A lone arginine sits among methionine, alanine and leucine side chains on this bacterial carbonic anhydrase, a positive charge in an otherwise mostly greasy patch. The starting binder, 63 residues long, lays a phenylalanine against it. All structures and binding effects here are computed predictions and may be mistaken.

Target sequence: MLENAAHDMSYPPARGPVLLLSCMDPRLLDNTAMFMNHDNLENRYDQVIFAGASLGALGGGLPEYKHWKMTFFDHLAGAIELHRIEDVYILEHRHCGAYHKIFKVAAEFDDTPEGMAAEAELHLKYAQILTGEIEDWASARGVKLCVKSFLMDMRGTVSILQMPSGSNGSNGAPKLKKKSKKVKRT

Starting binder: GKEYAVVVFYDPDDDKYIVIIFEKDEDDDGDEYDTSIYILDEDELKELLKDYPGSFYLNLEKR

Predicted complex (target, then binder):
Amino acid sequence: MLENAAHDMSYPPARGPVLLLSCMDPRLLDNTAMFMNHDNLENRYDQVIFAGASLGALGGGLPEYKHWKMTFFDHLAGAIELHRIEDVYILEHRHCGAYHKIFKVAAEFDDTPEGMAAEAELHLKYAQILTGEIEDWASARGVKLCVKSFLMDMRGTVSILQMPSGSNGSNGAPKLKKKSKKVKRT
Amino acid sequence: GKEYAVVVFYDPDDDKYIVIIFEKDEDDDGDEYDTSIYILDEDELKELLKDYPGSFYLNLEKR
């Protein structure tokens, strides 16, 4: 059963308009639009744009950016009220300068597969934290939201970072990782 | 089952995909994921993803 779903299906489609959270990075504007159009969301999404995408929407964990998180959730509430969104897309991207330059998070990664893995792990971490906060926020209000997270590289390859809603809520969000690295070539 | 995330990057110089899989066994109460890294062509990637239902990638460069 599950094997057939994996090979023949992408993630479940959005049920209506989406709230898209993305980064301010201008290098990705065309690819972001093409990704949303591929998902049949042309002209069907609200946008919230923060430097650092998920990390920015979390305020970077820094007191001086706490109002960024408040602003994100105010916009989420507004998108629900105005447009009845039921889906949130979190679009992360590689080589995001905001991590280091704004939020002082170590985010310098070389171009080795291991460096790419460390970069992906960092985005997974913050996307999962924000997903959990969105789900807790929605639950406290009796609102059902489906949250999906994606990582885009600078050339437009996009991956889903998390399973669709219900697969990894706030229970067991990743923290510090014990790494067992295997590079496999076939 | 297990929790996982599959991340795919594309290297156009070699026409290969760098595939990173973060996974954790269902009965693992820890908060750390095992990480596996593969360098695959597209056919190998599609075969690997049969083991990871719900994973997704889109390569806009090759669309």

The arginine is the target's Arg94, and its partner is binder Phe9, on the first strand. The binder's second strand rests on the target helix bearing Met116 and Ala120. Its third strand pairs with the target's backbone at Lys182 and Lys184, and its fourth at Val158 and Ile160. The starting binder is the current lead until a candidate improves on it.

The first candidate is F9E/Y10F/I39V, and the predicted effect is negative. Binder Phe9 touches the target's Arg94, Met116, Ala120, Leu151 and Asp153. Glutamate forms a salt bridge with Arg94, but gives up Ala120 and Leu151 and brings its charge close to Asp153, which probably offsets the gain. Binder position 10 stays marginal, while Val39 loses the backbone pairing with target Lys184.

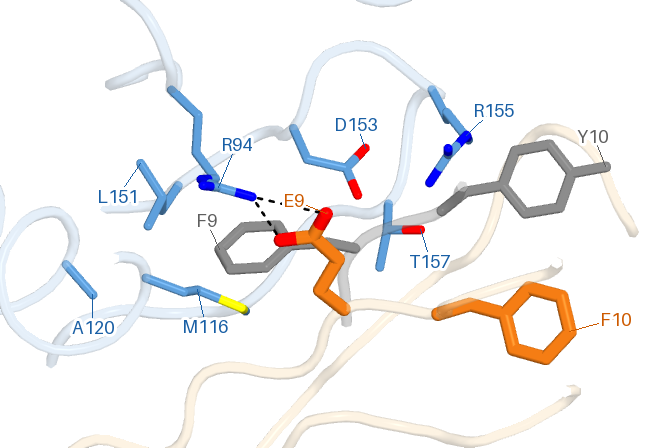
F9E and Y10F near target Arg94, Met116 and Asp153, with old side chains gray, new ones orange and target residues blue. The close-ups each come from a single predicted structure, whose polar contacts are dashed; a bond that most other predictions lack is treated as absent in the text.

I37D/I39L/Y57W has a negative predicted effect. On the third strand, binder Ile37 lies against the target's Pro113, Glu114 and Ala117. Aspartate keeps only Pro113 of these and loses the backbone bond to Lys182, suggesting that a charge suits this spot poorly. Binder Leu39 also loses its strand pairing, and Trp57 merely grazes the target.

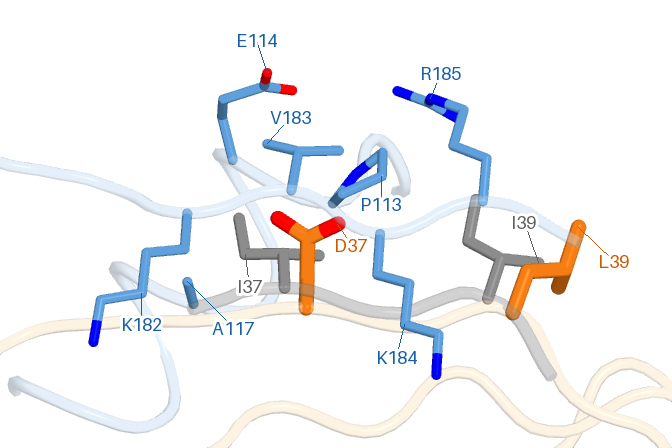
I37D and I39L beside target Pro113, Ala117, Lys182 and Lys184.

For I18T alone, the predicted effect is neutral. The smaller threonine, on the binder's second strand, lets go of target Pro113 but keeps Met116, and binder Asp11 gains a salt bridge to target Arg155. The full bulk of isoleucine seems dispensable here.

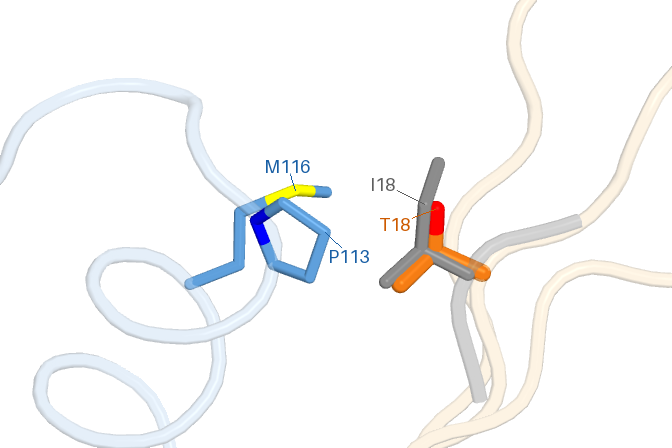
I18T with target Pro113 and Met116.

L49A/F56Y/E61K comes out neutral in the prediction. Binder position 49 has no steady contact either way. Tyr56 loses the phenylalanine's packing around target Tyr11, Phe35 and Ile160, and Lys61 trades a salt bridge with target Arg155 for contact with Leu2. Binder Asp11 picks up Arg155, but the contacts do not fully explain why the losses cost so little.

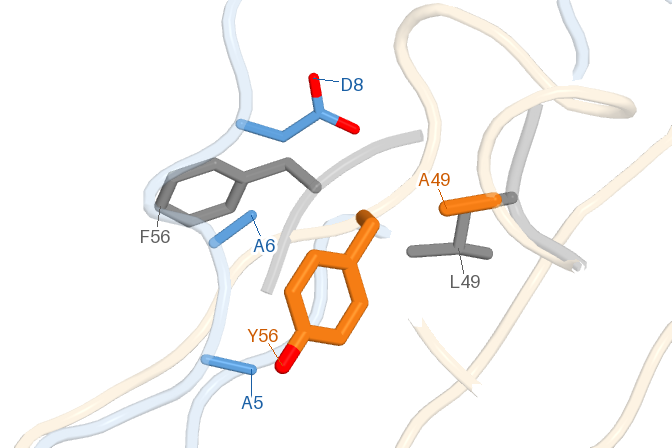
F56Y and L49A near target Ala5, Ala6 and Asp8, with the old binder laid onto the new pose.

With E3K/F9K/L58R, the predicted effect is strongly negative. No reliable bound arrangement emerges, so only the old contacts offer clues. Lysine at binder position 9 would put a positive charge by target Arg94, and arginine at 58 replaces a leucine resting against target His38. Either could be responsible, whereas binder Glu3 had little contact to lose.

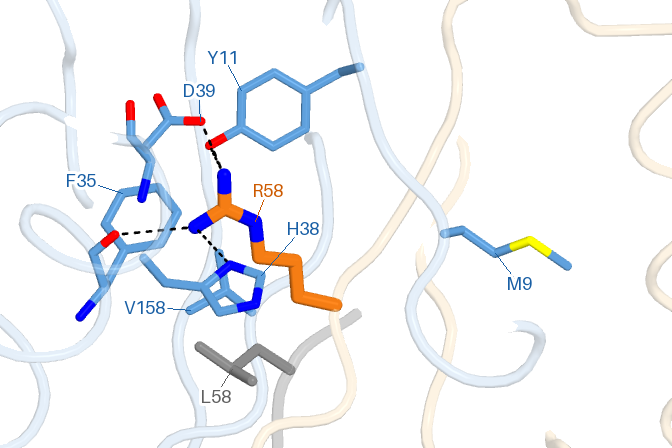
L58R near target Phe35, His38 and Val158.

Next comes D31Y, whose predicted effect is positive. In a binder loop, Asp31 touches target Lys175. With tyrosine the pose shifts, and the ring lies against the target's Lys125, Gln128 and Ile129. A broad aromatic face can cover both isoleucine and the hydrocarbon stems of polar side chains, which probably explains the gain. This single edit is carried forward in the current lead.

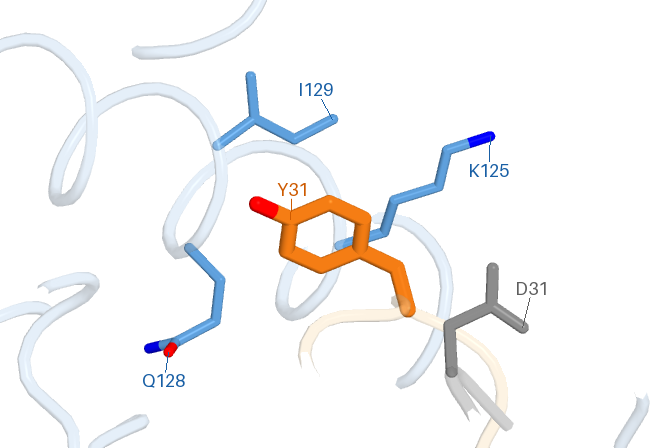
D31Y against target Lys125, Gln128 and Ile129, with the old binder laid onto the new pose.

The predicted effect of A5V/S36T/F56W is positive. Binder Val5 adds target Leu161 to the alanine's contacts with Leu124 and Met163. On the fourth strand, Trp56 keeps the target's Tyr11, Phe35 and Ile160 and reaches Phe150, Val158 and Ser159, while Thr36 only brushes Lys182. Fuller coverage of nonpolar surface is a plausible cause, though no single edit can take the credit. All three enter the current lead.

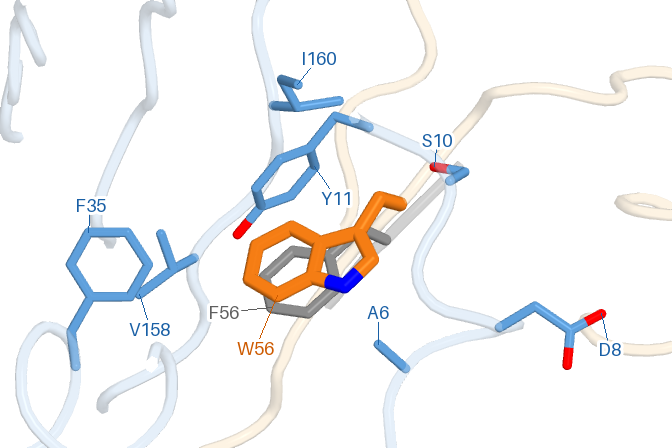
F56W among target Tyr11, Phe35, Val158 and Ile160.

E3K/I18T/Y57F gives a positive predicted effect. Binder positions 3 and 18 keep their contacts with target Met163 and Met116, respectively. Where Tyr57 only skimmed the surface, Phe57 settles against the target's Asn4, Ala6 and Ser159, with a backbone hydrogen bond to Asn4. Binder Asp25, Asp27 and Asp28 also gain salt bridges to target Lys177, Lys175 and Lys179. The benefit could come from either region, and the current lead takes all three edits.

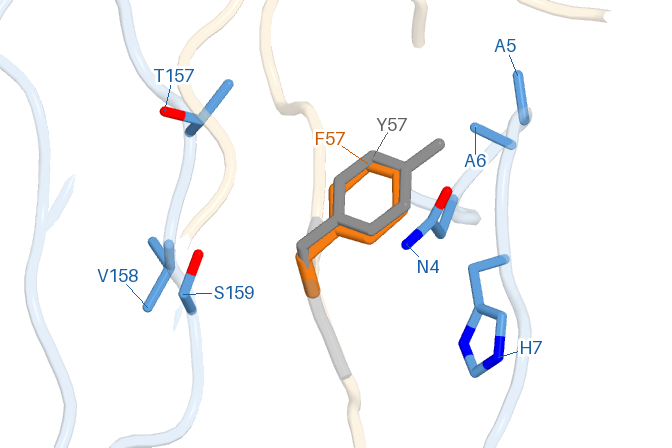
Y57F beside target Asn4, Ala6 and Ser159.

For D29L/E32Q/F57L, the prediction is a negative effect. Binder Leu57 moves to target Leu2 and Thr157, abandoning the phenylalanine's contacts. In the binder loop, Gln32 still touches target Lys179 but loses its backbone hydrogen bond, and position 29 remains free. Removing acidic residues near the target's lysine-rich tail may add to the cost.

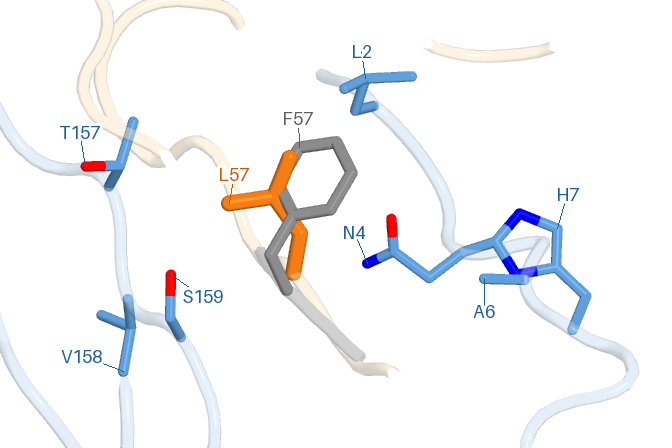
F57L near target Leu2, Asn4, Ala6 and Thr157.

K2R/Y10F/E44I has a strongly negative predicted effect, and the complex cannot be modelled with confidence. Binder Lys2 and Tyr10 had only glancing contacts. Glu44, in the binder's helix, hydrogen-bonded to target Thr186, which an isoleucine side chain cannot do. That may contribute, but the contacts do not account for so large a change.

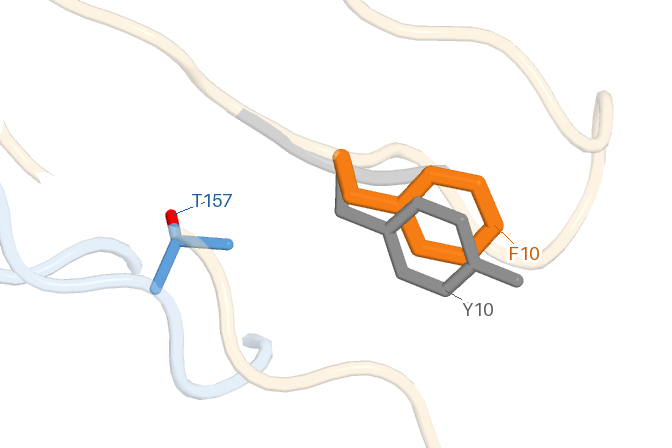
Y10F near target Thr157, with the variant laid onto the earlier design's pose.

K3R leaves a neutral predicted effect. Either long, positive side chain at binder position 3 rests on target Met163. The salt bridges from binder Asp25 and Asp27 disappear without evident cost, so they are probably not essential.

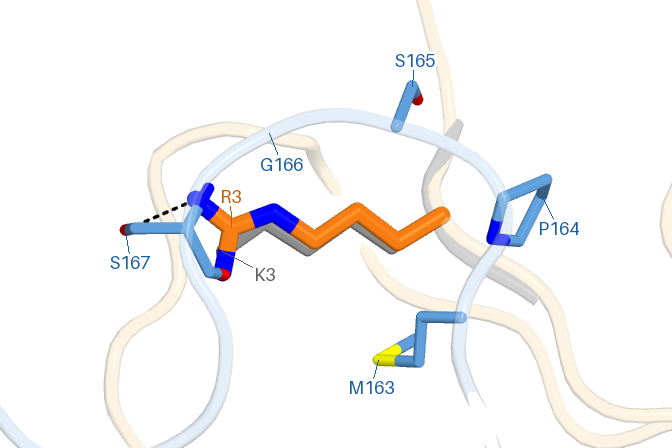
K3R next to target Met163 and Pro164.

With D28R/D29L/K46M, the predicted effect is negative. Binder Arg28 forfeits the aspartate's salt bridge to target Lys179, Leu29 finds no steady partner, and Met46 slips off target Ala6. The pose shifts, and the bridges to Lys175 and Lys177 go too. A less acidic loop plausibly matches the positive tail less well.

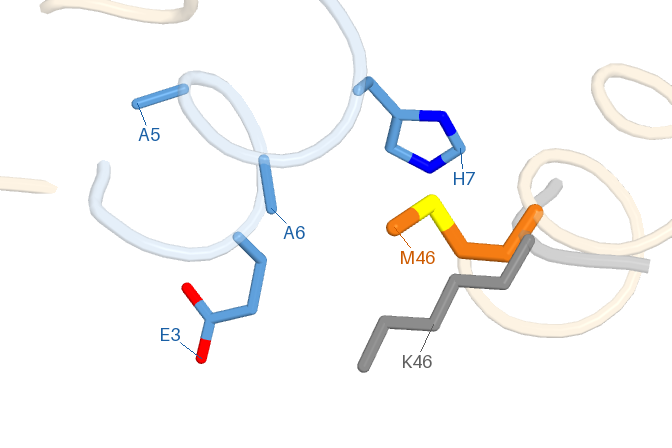
K46M near target Ala6 and His7.

Y38W/W56V/L58F yields a negative predicted effect. Binder Val56 keeps its backbone pairing with target Ile160 but no longer reaches Phe35, Phe150 or Val158. Binder Phe58 picks up Phe35 and Val158, and Trp38 lies on target Lys184 as tyrosine did. Larger rings elsewhere apparently do not make up for the lost tryptophan, though the edits cannot be separated.

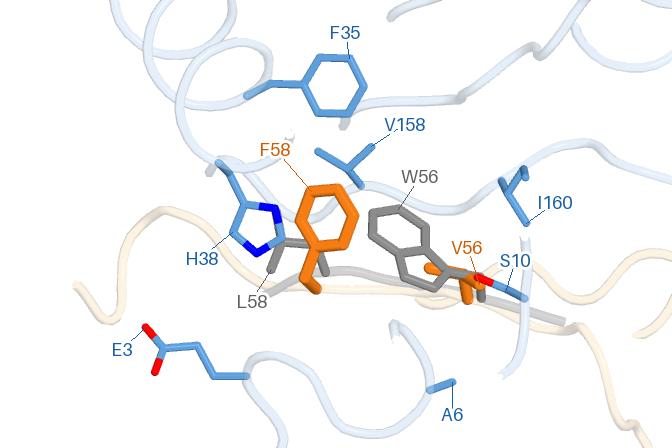
W56V and L58F around target Phe35, His38, Val158 and Ile160.

The predicted effect of Y38I/L40Y/E61L is strongly negative. Binder Ile38 trades packing against target Lys184 for a backbone bond to Thr186, Tyr40 loses the leucine's contact with Thr186, and Leu61 leans on Arg155. As the pose shifts, binder Val8 loses its hydrogen bond to target Thr157 and Phe9 leaves Asp153. A disturbance along the third strand may be spreading across the interface.

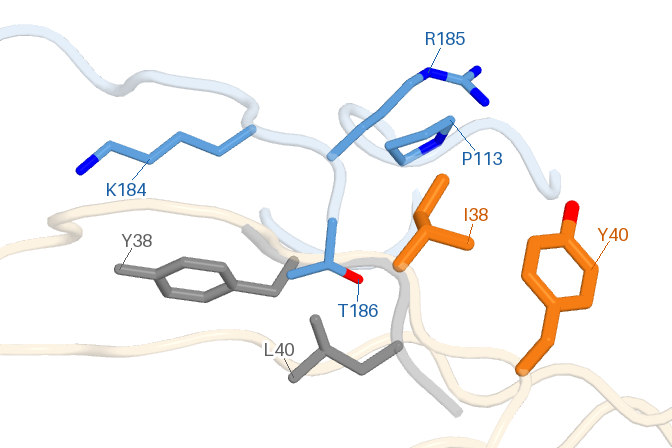
Y38I and L40Y by target Lys184, Arg185 and Thr186.

For D11E/D25L/F57E, the predicted effect is large and negative. Binder Glu11 keeps the aspartate's charge yet loses the salt bridge to target Arg155. Leu25 cannot form one with target Lys177, and Glu57 gives up all steady contact where phenylalanine met target Asn4, Ala6 and Ser159. The pose shifts, perhaps because several separate anchors fail together.

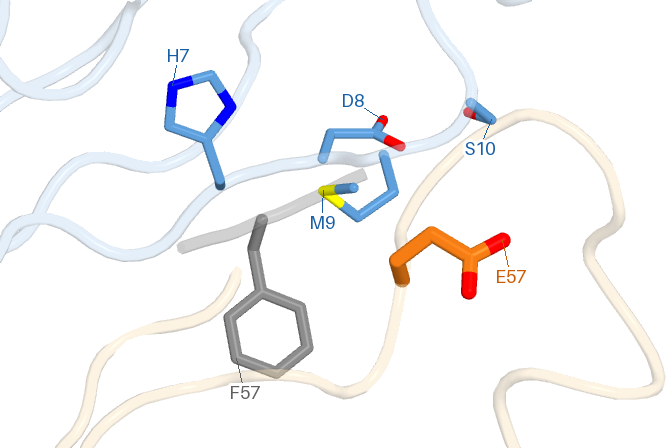
F57E near target His7, Asp8, Met9 and Ser10, with the old binder laid onto the new pose.

D34T/I37S/K62R carries a strongly negative predicted effect. Binder Ser37 loses both the isoleucine's firm contact with target Pro113, Ala117 and Val183 and its backbone pairing with Lys182 and Lys184. Thr34 drops the hydrogen bond to target Ser180, while position 62 had little to lose. As with aspartate earlier, a small polar residue at 37 seems to loosen this strand, although neither edit appears alone.

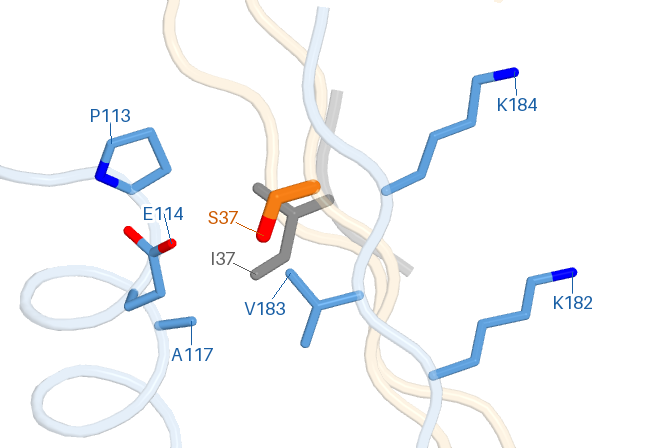
I37S among target Pro113, Ala117, Lys182, Val183 and Lys184.

The best design overall combines E3K/A5V/I18T/D31Y/S36T/F56W/Y57F. Its predicted binding is far better than that of the start, and its interface is modelled with confidence.

Final binder: GKKYVVVVFYDPDDDKYTVIIFEKDEDDDGYEYDTTIYILDEDELKELLKDYPGSWFLNLEKR

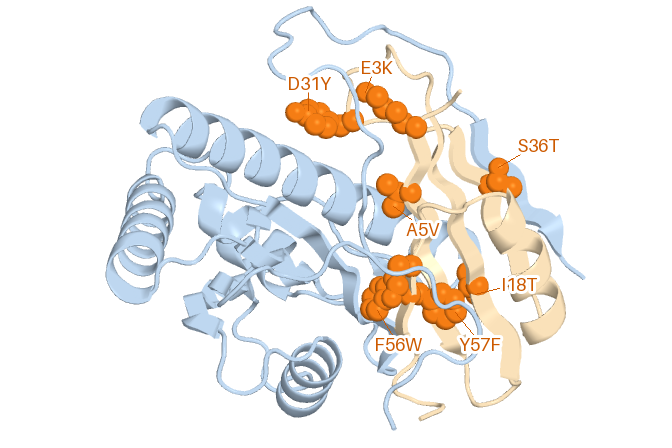
The final complex, with the target pale blue, the binder pale orange and side chains that differ from the start as orange spheres.

For this target, the predictions favor backbone pairing along Gly156 to Ile160 and Ser180 to Lys184, supported by nonpolar side chains. On the binder, that means phenylalanine at 9 by the target's Arg94, isoleucine at 37 over Pro113 and Ala117, tryptophan at 56 by Tyr11 and Phe35, and phenylalanine at 57 by Asn4 and Ala6. Tyrosine at binder position 31, against target Lys125, Gln128 and Ile129, is the only gain traced to a single edit; the other preferences are inferred from combinations.

Around the edges, the predictions favor aspartate at binder position 11 for the target's Arg155 and an acidic loop facing Lys175, Lys177 and Lys179. Binder position 3 accepts lysine or arginine, and 18 accepts isoleucine or threonine. The changes to avoid, as modelled, are charges at binder positions 9, 57 or 58, small polar residues at 37, valine at 56, and edits that loosen the third strand's pairing.